# Minibinder variants against U-scoloptoxin(16)-Er7a

The target was U-scoloptoxin(16)-Er7a from Ethmostigmus rubripes.

Target sequence: WLSIGKIAIKDGKCDPKNGNLYAIGEKWYNDEDCFEITCVQGDKGSVAQQVASCPVHAVKPGCELVFPGGTYPKCCPYYECPNS

Starting binder sequence: NSVRNNPLLSMEYLKYLLPNPDEVSLDRLEKIIRALGEEVKNEPEELRKFFREIRRLFRKLKGLPKGSREARQTIRKIIIRIQASVASLMQ

This is the structural model for those sequences.
């Protein structure tokens, strides 16, 4: 799922307040929320952030939903089936 | 089906909340969970069991400091499980 959102701007670049600035087309990651974020063209010469989120999975009977660590997409939730 | 017509259970709304957990109050989240409970009450046991885990996580959330990292992560887990339940109900 992709969503577009506002982001702080510094020197014409996206400023996610993580110690770096990102030009349009550059990507960074939010491992806590499992997002891949891209700096994109915003309104009137501005910039915006495009957020890629994990896919949604319907409930899988007999399985547990696991929240792994890592960087998108490795951190995306998946089903672990103990009786498979 | 009624889940498609409930604005609290729309997949678009639930997907919006995931990157914006500060936009959902405990009161609003409780209303979403209650709406889901009505939709799952007559479903097979495995979906009802999955829903009971959502209630457990919500109880845990109520005991966490507001705005804490653990509270944020618990909200994320709740929303993802609600999304999974809605996806199942729409099949």
């Amino acid at each position: 799922w992709l969503s577009i959102g506002k982001i702080a701007i510094k020197d014409g670049k996206c400023d996610p307040k993580n110690g770096n600035l990102y030009a349009i087309g550059e990507k960074w990651y939010n491992d806590e929320d499992c997002f891949e974020i891209t700096c994109v063209q915003g309104d009137k010469g501005s910039v915006a952030q495009q957020v890629a989120s994990c896919p949604v999975h319907a409930v899988k009977p007999g399985c547990e939903l696991v929240f792994p660590g890592g960087t998108y997409p490795k951190c995306c939730p998946y089903y672990e089936c103990p009786n498979s | 089906n009624s889940v498609r017509n409930n604005p609290l259970l729309s997949m678009e709304y639930l997907k919006y909340l995931l990157p914006n957990p500060d936009e959902v109050s405990l009161d609003r989240l409780e209303k979403i969970i209650r709406a889901l409970g009505e939709e799952v009450k007559n479903e097979p046991e495995e979906l009802r069991k999955f829903f009971r885990e959502i209630r457990r996580l919500f109880r845990k959330l109520k005991g966490l400091p507001k705005g804490s990292r653990e509270a944020r992560q618990t909200i994320r887990k709740i929303i993802i499980r609600i999304q999974a339940s809605v996806a199942s109900l729409m099949q």

All structures were modelled, and every effect on binding was a prediction drawn from them, not a measurement.

Trial 1. p.Arg72Tyr/p.Arg76Met replaced two arginines in the binder's fourth helix. Arg72 had formed a salt bridge with target Asp33, while Arg76 lay against that aspartate and hydrogen-bonded to its backbone. With both mutations in place, the binder was predicted to fall far short of the start, which remained the working design. No reliable bound arrangement emerged, plausibly because an acidic patch of the target had lost two positive partners.

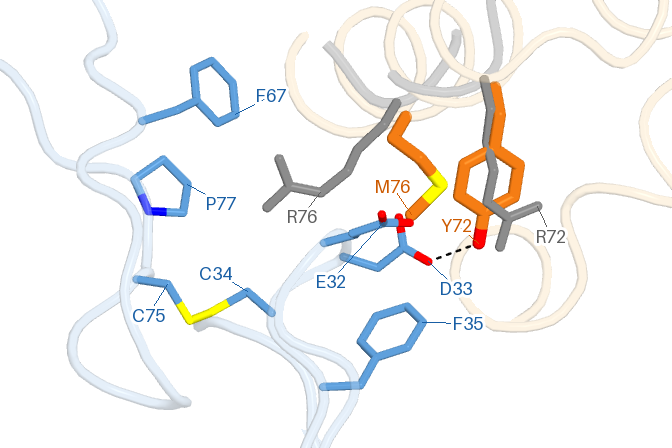
p.Arg72Tyr/p.Arg76Met, with old side chains in gray, new ones in orange and target residues, including Glu32 and Asp33, in blue. The close-ups each come from a single predicted structure, whose polar contacts are dashed; the description keeps to bonds found in a majority of the models.

Trial 2. In p.Lys15Glu/p.Ala84His, the first-helix lysine had rested on target Trp1, and the fourth-helix alanine had only grazed target Val56 to Val59 and Tyr79. Given this pair, the binder was expected to bind about as before, and neither mutation was kept. His84 contacted target Val56, His57, Leu65 and Tyr79, hydrogen-bonding to Tyr79 and the His57 backbone. Glu15 stayed on target Trp1 and hydrogen-bonded to Ser53. Packing lost at binder Met11, Arg69 and Ala87 may have offset these additions.

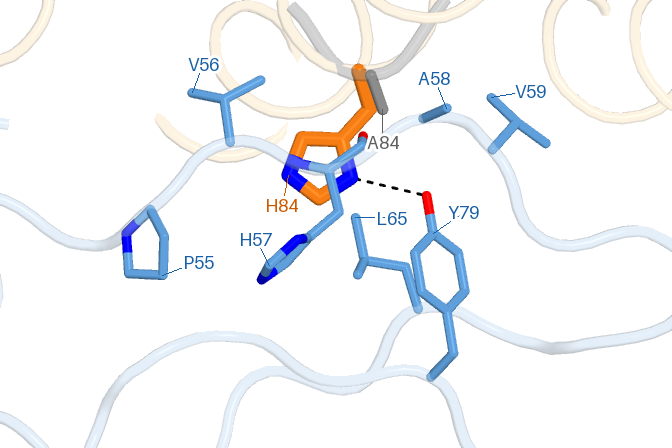
p.Ala84His among target Val56, His57, Leu65 and Tyr79.

Trial 3. p.Arg81Lys/p.Gln83Arg changed fourth-helix residues that had leaned on target Leu65 and Val56, respectively. This form was predicted to grip the target far less tightly and was dropped. It could not be placed with confidence, leaving the cause uncertain, although a long, charged arginine may have suited the nonpolar target valine poorly.

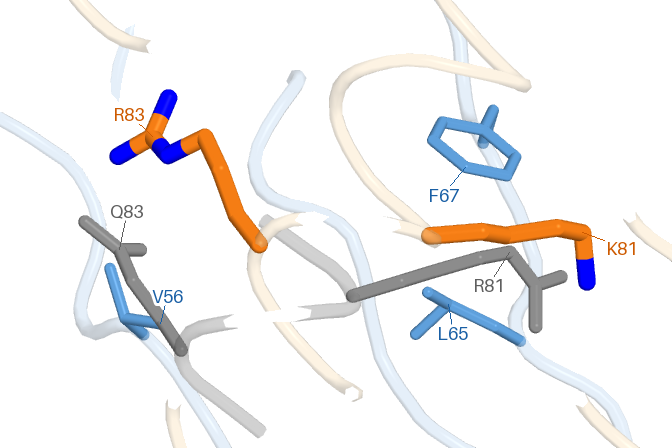
p.Arg81Lys/p.Gln83Arg beside target Val56, Leu65 and Phe67.

Trial 4. p.Phe50Asp/p.Arg72Gln altered a third-helix ring that had covered target Val59, along with the arginine paired with target Asp33. With these mutations, the modelled binder appeared to underperform the working design badly and was set aside. Its position on the target was unresolved. Burying a carboxylate against valine is costly, and that or the missing salt bridge could have been responsible.

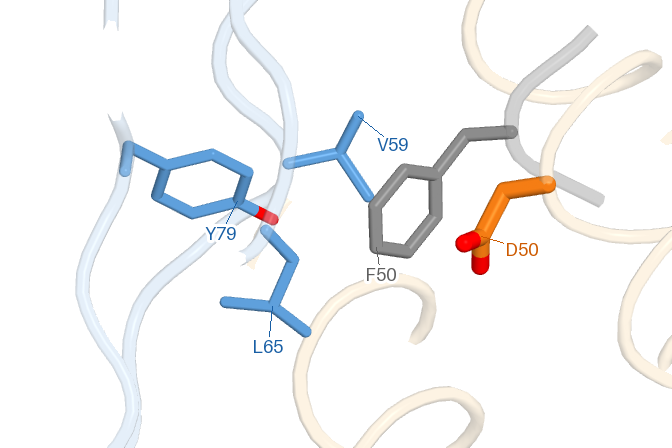
p.Phe50Asp near target Val59, Leu65 and Tyr79.

Trial 5. In p.Arg69Ser/p.Arg81Phe, both on the fourth helix, Arg69 had made a close salt bridge with target Glu32 and Arg81 had touched target Leu65. If given both, the binder was expected to bind much worse, so the working design stood. There was no dependable complex to inspect. Removing two positive charges may have weakened attraction to the target's acidic residues.

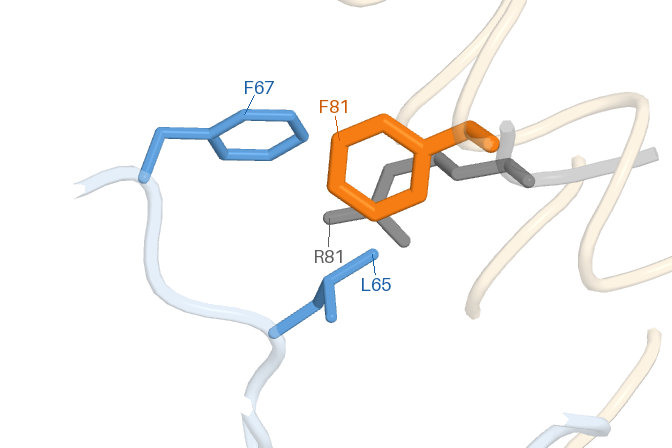
p.Arg81Phe with target Leu65 and Phe67.

Trial 6. p.Arg81Gly/p.Ala84Ile exchanged the arginine lying on target Leu65 and the alanine skimming target Val56 to Val59 and Tyr79. This form had a far weaker predicted grip and was discarded. No binding geometry could be trusted. Glycine tends to loosen helices and isoleucine is bulky close to the backbone, so either might have disturbed the seating of the fourth helix.

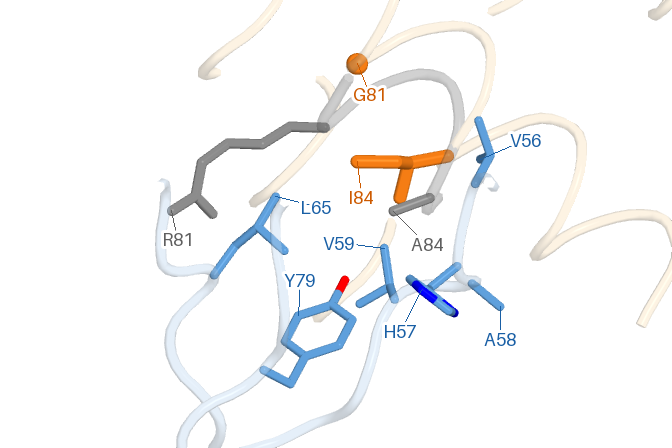
p.Arg81Gly/p.Ala84Ile facing target Val56, His57, Val59, Leu65 and Tyr79.

Trial 7. p.Pro19Gln/p.Ala84His replaced a first-helix proline that had sat on target Phe35, and the same lightly engaged alanine. With both in place, the binder was predicted to outbind the working design by a wide margin, and took its place. Gln19 contacted target Phe35 and Val51 and hydrogen-bonded to Ser3, while His84 repeated its packing and hydrogen bonds from trial 2. Since that trial had come out level, either Gln19 supplied much of the gain or Glu15 had masked a benefit of His84.

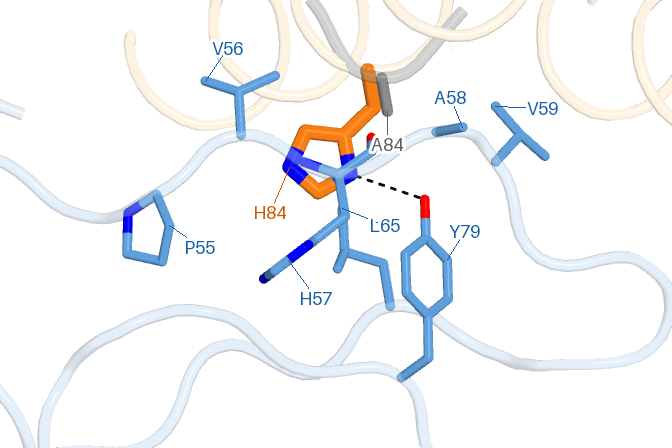
p.Ala84His with target Val56, His57, Leu65 and Tyr79.

Trial 8. Before p.Gln83Val/p.His84Tyr, the glutamine had touched target Val56, and the histidine had lain among target Val56, His57, Leu65 and Tyr79, hydrogen-bonded to Tyr79 and the His57 backbone. Given the pair, the binder was expected to bind better, and both were carried forward. Val83 met target Val56. Tyr84 contacted target Val56, His57 and Leu65 without the histidine's hydrogen bonds. A better nonpolar fit around the target valine was a plausible reason, though neither mutation was tested alone.

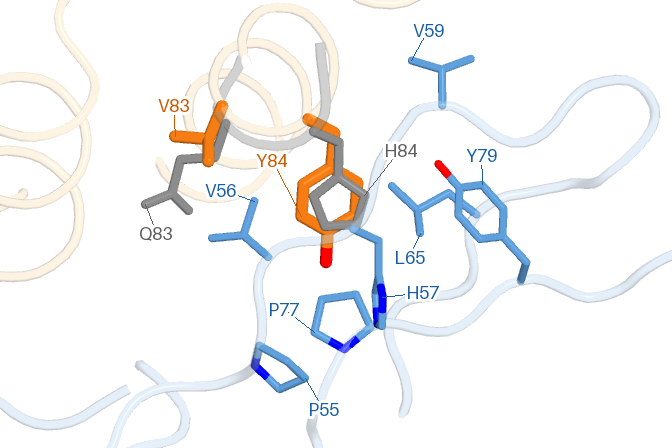
p.Gln83Val/p.His84Tyr against target Val56, His57, Leu65 and Tyr79.

Trial 9. p.Val83Met/p.Tyr84His revisited the valine on target Val56 and the tyrosine on target Val56, His57 and Leu65. This form was computed to grip about as tightly, and the working design kept Val83 and Tyr84. Met83 still touched target Val56, and His84 recovered its hydrogen bonds. The site seemed to accept either ring at binder position 84 alongside a nonpolar neighbour.

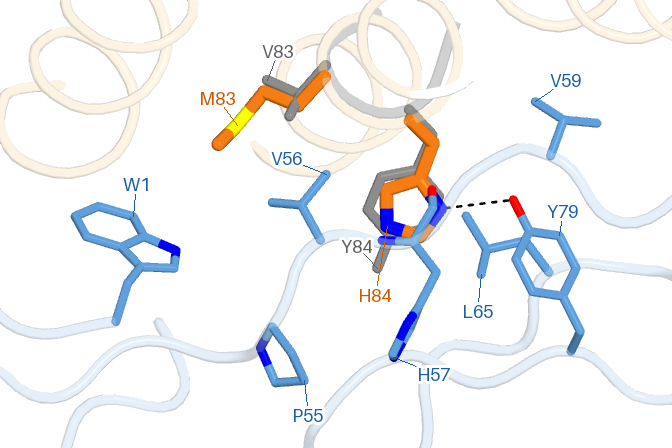
p.Val83Met/p.Tyr84His near target Trp1, Val56, His57 and Tyr79.

Trial 10. p.Arg69Leu/p.Arg81Ile put branched hydrocarbon side chains where arginines had touched target Glu32 and Leu65. With these in place, the binder was predicted to trail the working design by a long way and was not kept. Leu69 remained against target Glu32, whereas Ile81 contacted target Phe67 instead of Leu65. The contacts alone did not explain so large a drop, but lost positive charge was a candidate, as in trial 5.

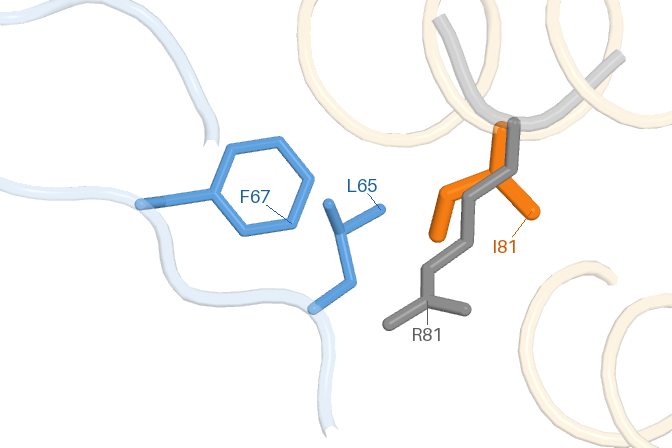
p.Arg81Ile beside target Leu65 and Phe67.

Trial 11. In p.Pro21Lys/p.Glu46Trp, the loop proline had scarcely reached target Asp33, and the third-helix glutamate had rested on target Pro61. If given both, the binder was expected to bind better, and this became the working design. Lys21 formed salt bridges with target Glu32 and Asp33, and Trp46 spanned target Val59 and Pro61. Binder Arg72 lost its bridge to target Asp33, and binder Gln73 its hydrogen bond to the target backbone. The new charge pairing and broader nonpolar cover together probably outweighed those losses.

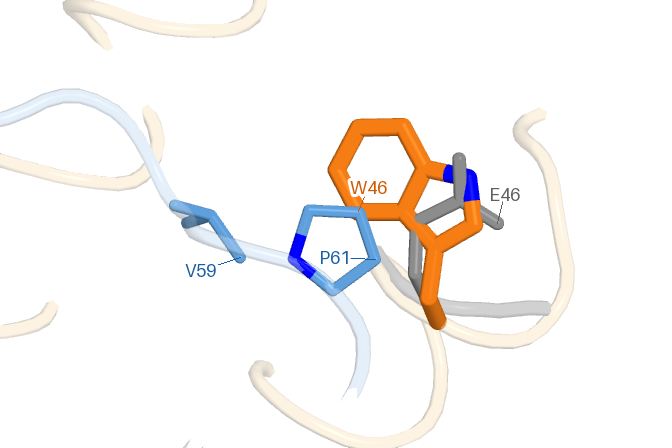
p.Glu46Trp with target Val59 and Pro61.

Trial 12. p.Trp46Met/p.Arg76His replaced the tryptophan over target Val59 and Pro61 and the arginine hydrogen-bonded to the backbone of target Asp33. This form was predicted to hold the target far less tightly and was rejected. Met46 reached only target Pro61. His76 touched target Asp33 and Phe67 but made no hydrogen bond, and binder Lys21 lost its bridge to target Glu32. Reduced reach at either mutated position may have been the cause.

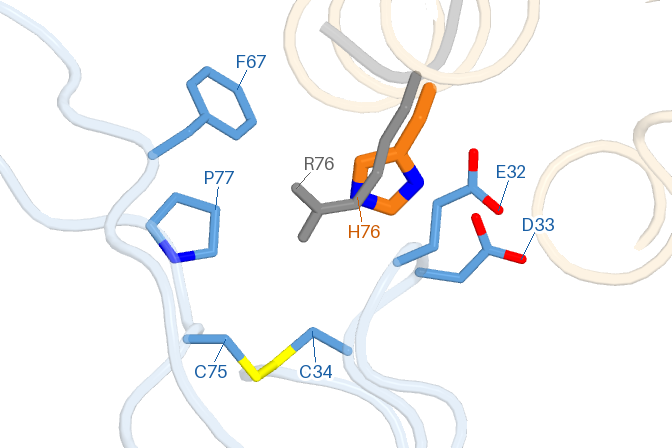
p.Arg76His among target Glu32, Asp33, Phe67 and Pro77.

Trial 13. p.Leu47Met/p.Arg76Val changed a third-helix leucine adjoining target Val59 and the arginine on target Asp33. With both in place, the binder appeared in the model to bind far more weakly, and the working design was retained. Met47 preserved the leucine's contact, but Val76 hardly reached the target, and binder Gln19 lost hydrogen bonds to target Ser3 and Ser53. The short, uncharged valine was the likelier cause, though its effect was not isolated.

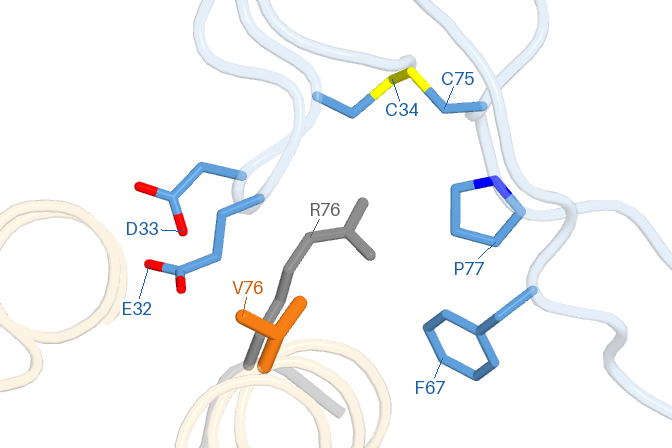
p.Arg76Val near target Glu32, Asp33 and Phe67.

Trial 14. In p.Leu18Ile/p.Arg81Lys, the first-helix leucine had by then only brushed target Phe35, while the arginine lay on target Leu65. Given this pair, the binder was expected to bind much the same, and neither mutation was adopted. Ile18 settled against target Phe35, and Lys81 made only glancing contact with target Leu65 and Phe67. Unless the effects cancelled, charge may have mattered more than packing at binder position 81, which cast suspicion on Arg83 in trial 3.

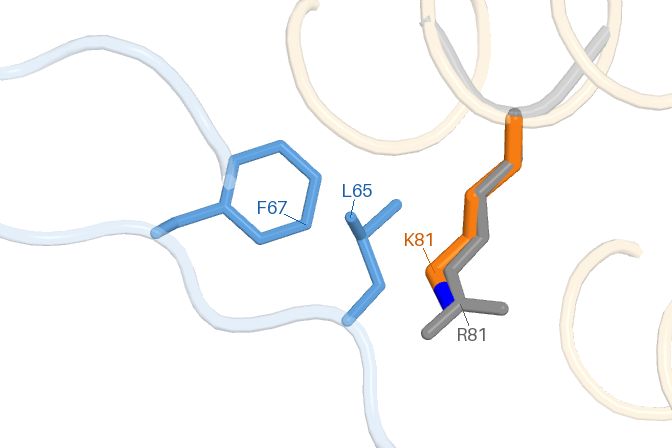
p.Arg81Lys next to target Leu65 and Phe67.

Trial 15. p.Trp46Ile/p.Tyr84Leu exchanged two aromatic residues, the first on target Val59 and Pro61, the second on target Val56, His57 and Leu65. The computed grip of this form was far weaker, and it went no further. Ile46 touched only target Pro61, while Leu84 kept the tyrosine's partners. Binder Gln19 and Lys21 also lost some contacts. Smaller aliphatic side chains probably covered these surfaces less fully than the rings had.

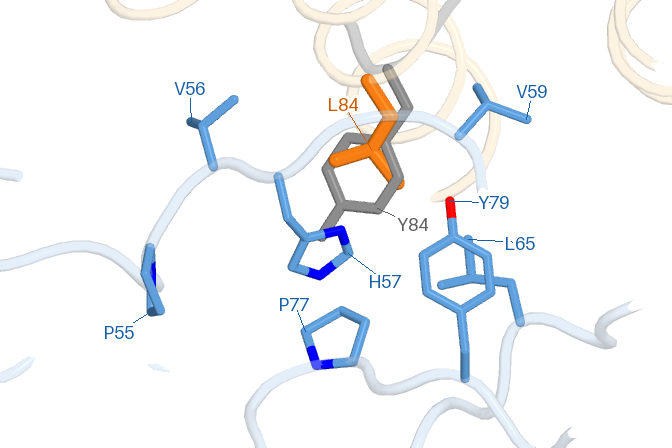
p.Tyr84Leu among target Val56, His57, Leu65 and Tyr79.

Trial 16. Before p.Gln19Trp/p.Arg76Ile, the glutamine had contacted target Trp1, Phe35 and Val51 and hydrogen-bonded to Ser3 and Ser53, and the arginine had held target Asp33. If given both mutations, the binder was predicted to bind much worse, so neither was kept. Trp19 retained only target Phe35 and Val51, and Ile76 lay against target Glu32. Both positions had lost their hydrogen bonds, for which nonpolar bulk seemed a poor substitute.

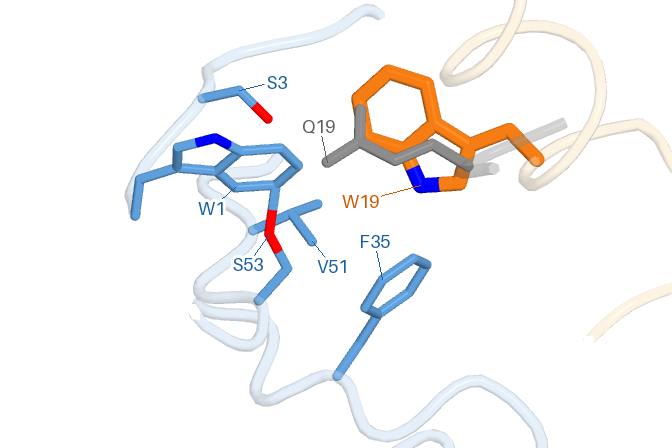
p.Gln19Trp with target Trp1, Ser3, Phe35, Val51 and Ser53.

Trial 17. p.Lys15Arg/p.Phe50Thr altered the lysine on target Trp1 and the phenylalanine on target Val59. With these in place, the binder was predicted to underperform the working design, which stayed unchanged. Arg15 touched target Trp1 and Ser3, and Thr50 still met target Val59, but binder Gln19 lost its hold on target Trp1 and Ser53. The arginine may have crowded Gln19, or the threonine may have offered too little nonpolar surface.

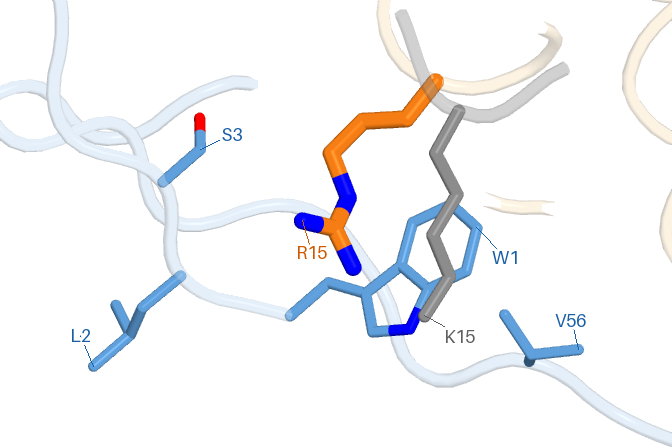
p.Lys15Arg beside target Trp1, Leu2, Ser3 and Val56.

Trial 18. p.Tyr84Pro/p.Ser85Leu replaced the tyrosine on target Val56, His57 and Leu65 and the adjacent serine, which had just grazed target Val59. This form was predicted to grip far less tightly and was not taken up. No credible complex was obtained. Proline lacks the backbone amide hydrogen that a helix uses, so it probably distorted the fourth helix as well as removing the aromatic contact.

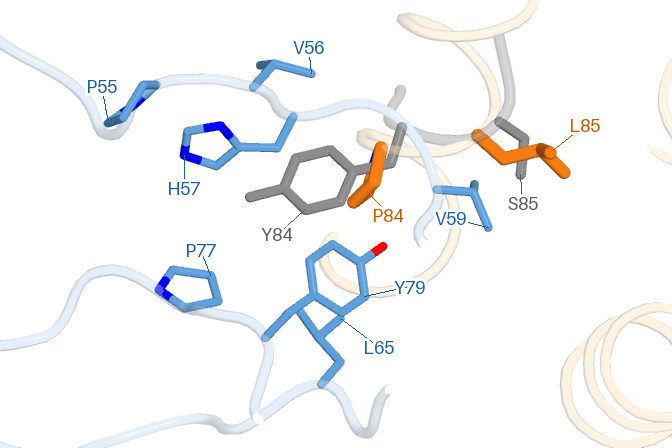
p.Tyr84Pro/p.Ser85Leu facing target Val56, His57, Val59 and Leu65.

The best design overall was the one from trial 11, which was predicted to bind far better than the start and differed from it by p.Pro19Gln/p.Pro21Lys/p.Glu46Trp/p.Gln83Val/p.Ala84Tyr.

Final binder sequence: NSVRNNPLLSMEYLKYLLQNKDEVSLDRLEKIIRALGEEVKNEPEWLRKFFREIRRLFRKLKGLPKGSREARQTIRKIIIRIVYSVASLMQ

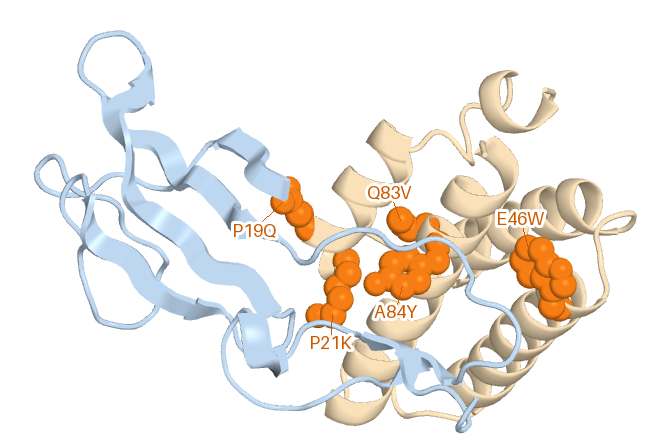
The whole final complex, with the target in pale blue, the binder in pale orange and side chains that differ from the start as orange spheres.

The predictions favored long, positive side chains opposite target Glu32 and Asp33, supplied in the final binder by Lys21, Arg72 and Arg76. Every variant lacking Arg76, which hydrogen-bonded to the target backbone, fared far worse. At binder position 19 they favored glutamine, which could lie against target Trp1, Phe35 and Val51 while hydrogen-bonding to Ser3 and Ser53. Binder Lys15 also covered target Trp1.

Across the target's nonpolar surface, the predictions favored broad rings and hydrophobic neighbours. Binder Trp46, Leu47 and Phe50 gathered around target Val59, with Trp46 extending to target Pro61 and binder Ser88 hydrogen-bonding to the valine's backbone. Target Val56, His57 and Leu65 were served about equally by Val83 with Tyr84 or Met83 with His84 in the binder. Binder Lys77 and Ile80 covered target Phe67, and binder position 81 appeared to accept arginine or lysine.

Because mutations came in pairs, these preferences for single positions remained inferences. Within that limit, the predictions favored designs that avoided stripping positive charge from the fourth helix, placing glycine or proline within it, putting arginine at position 83, or trading the rings at 46, 50 and 84 for smaller, nonaromatic side chains.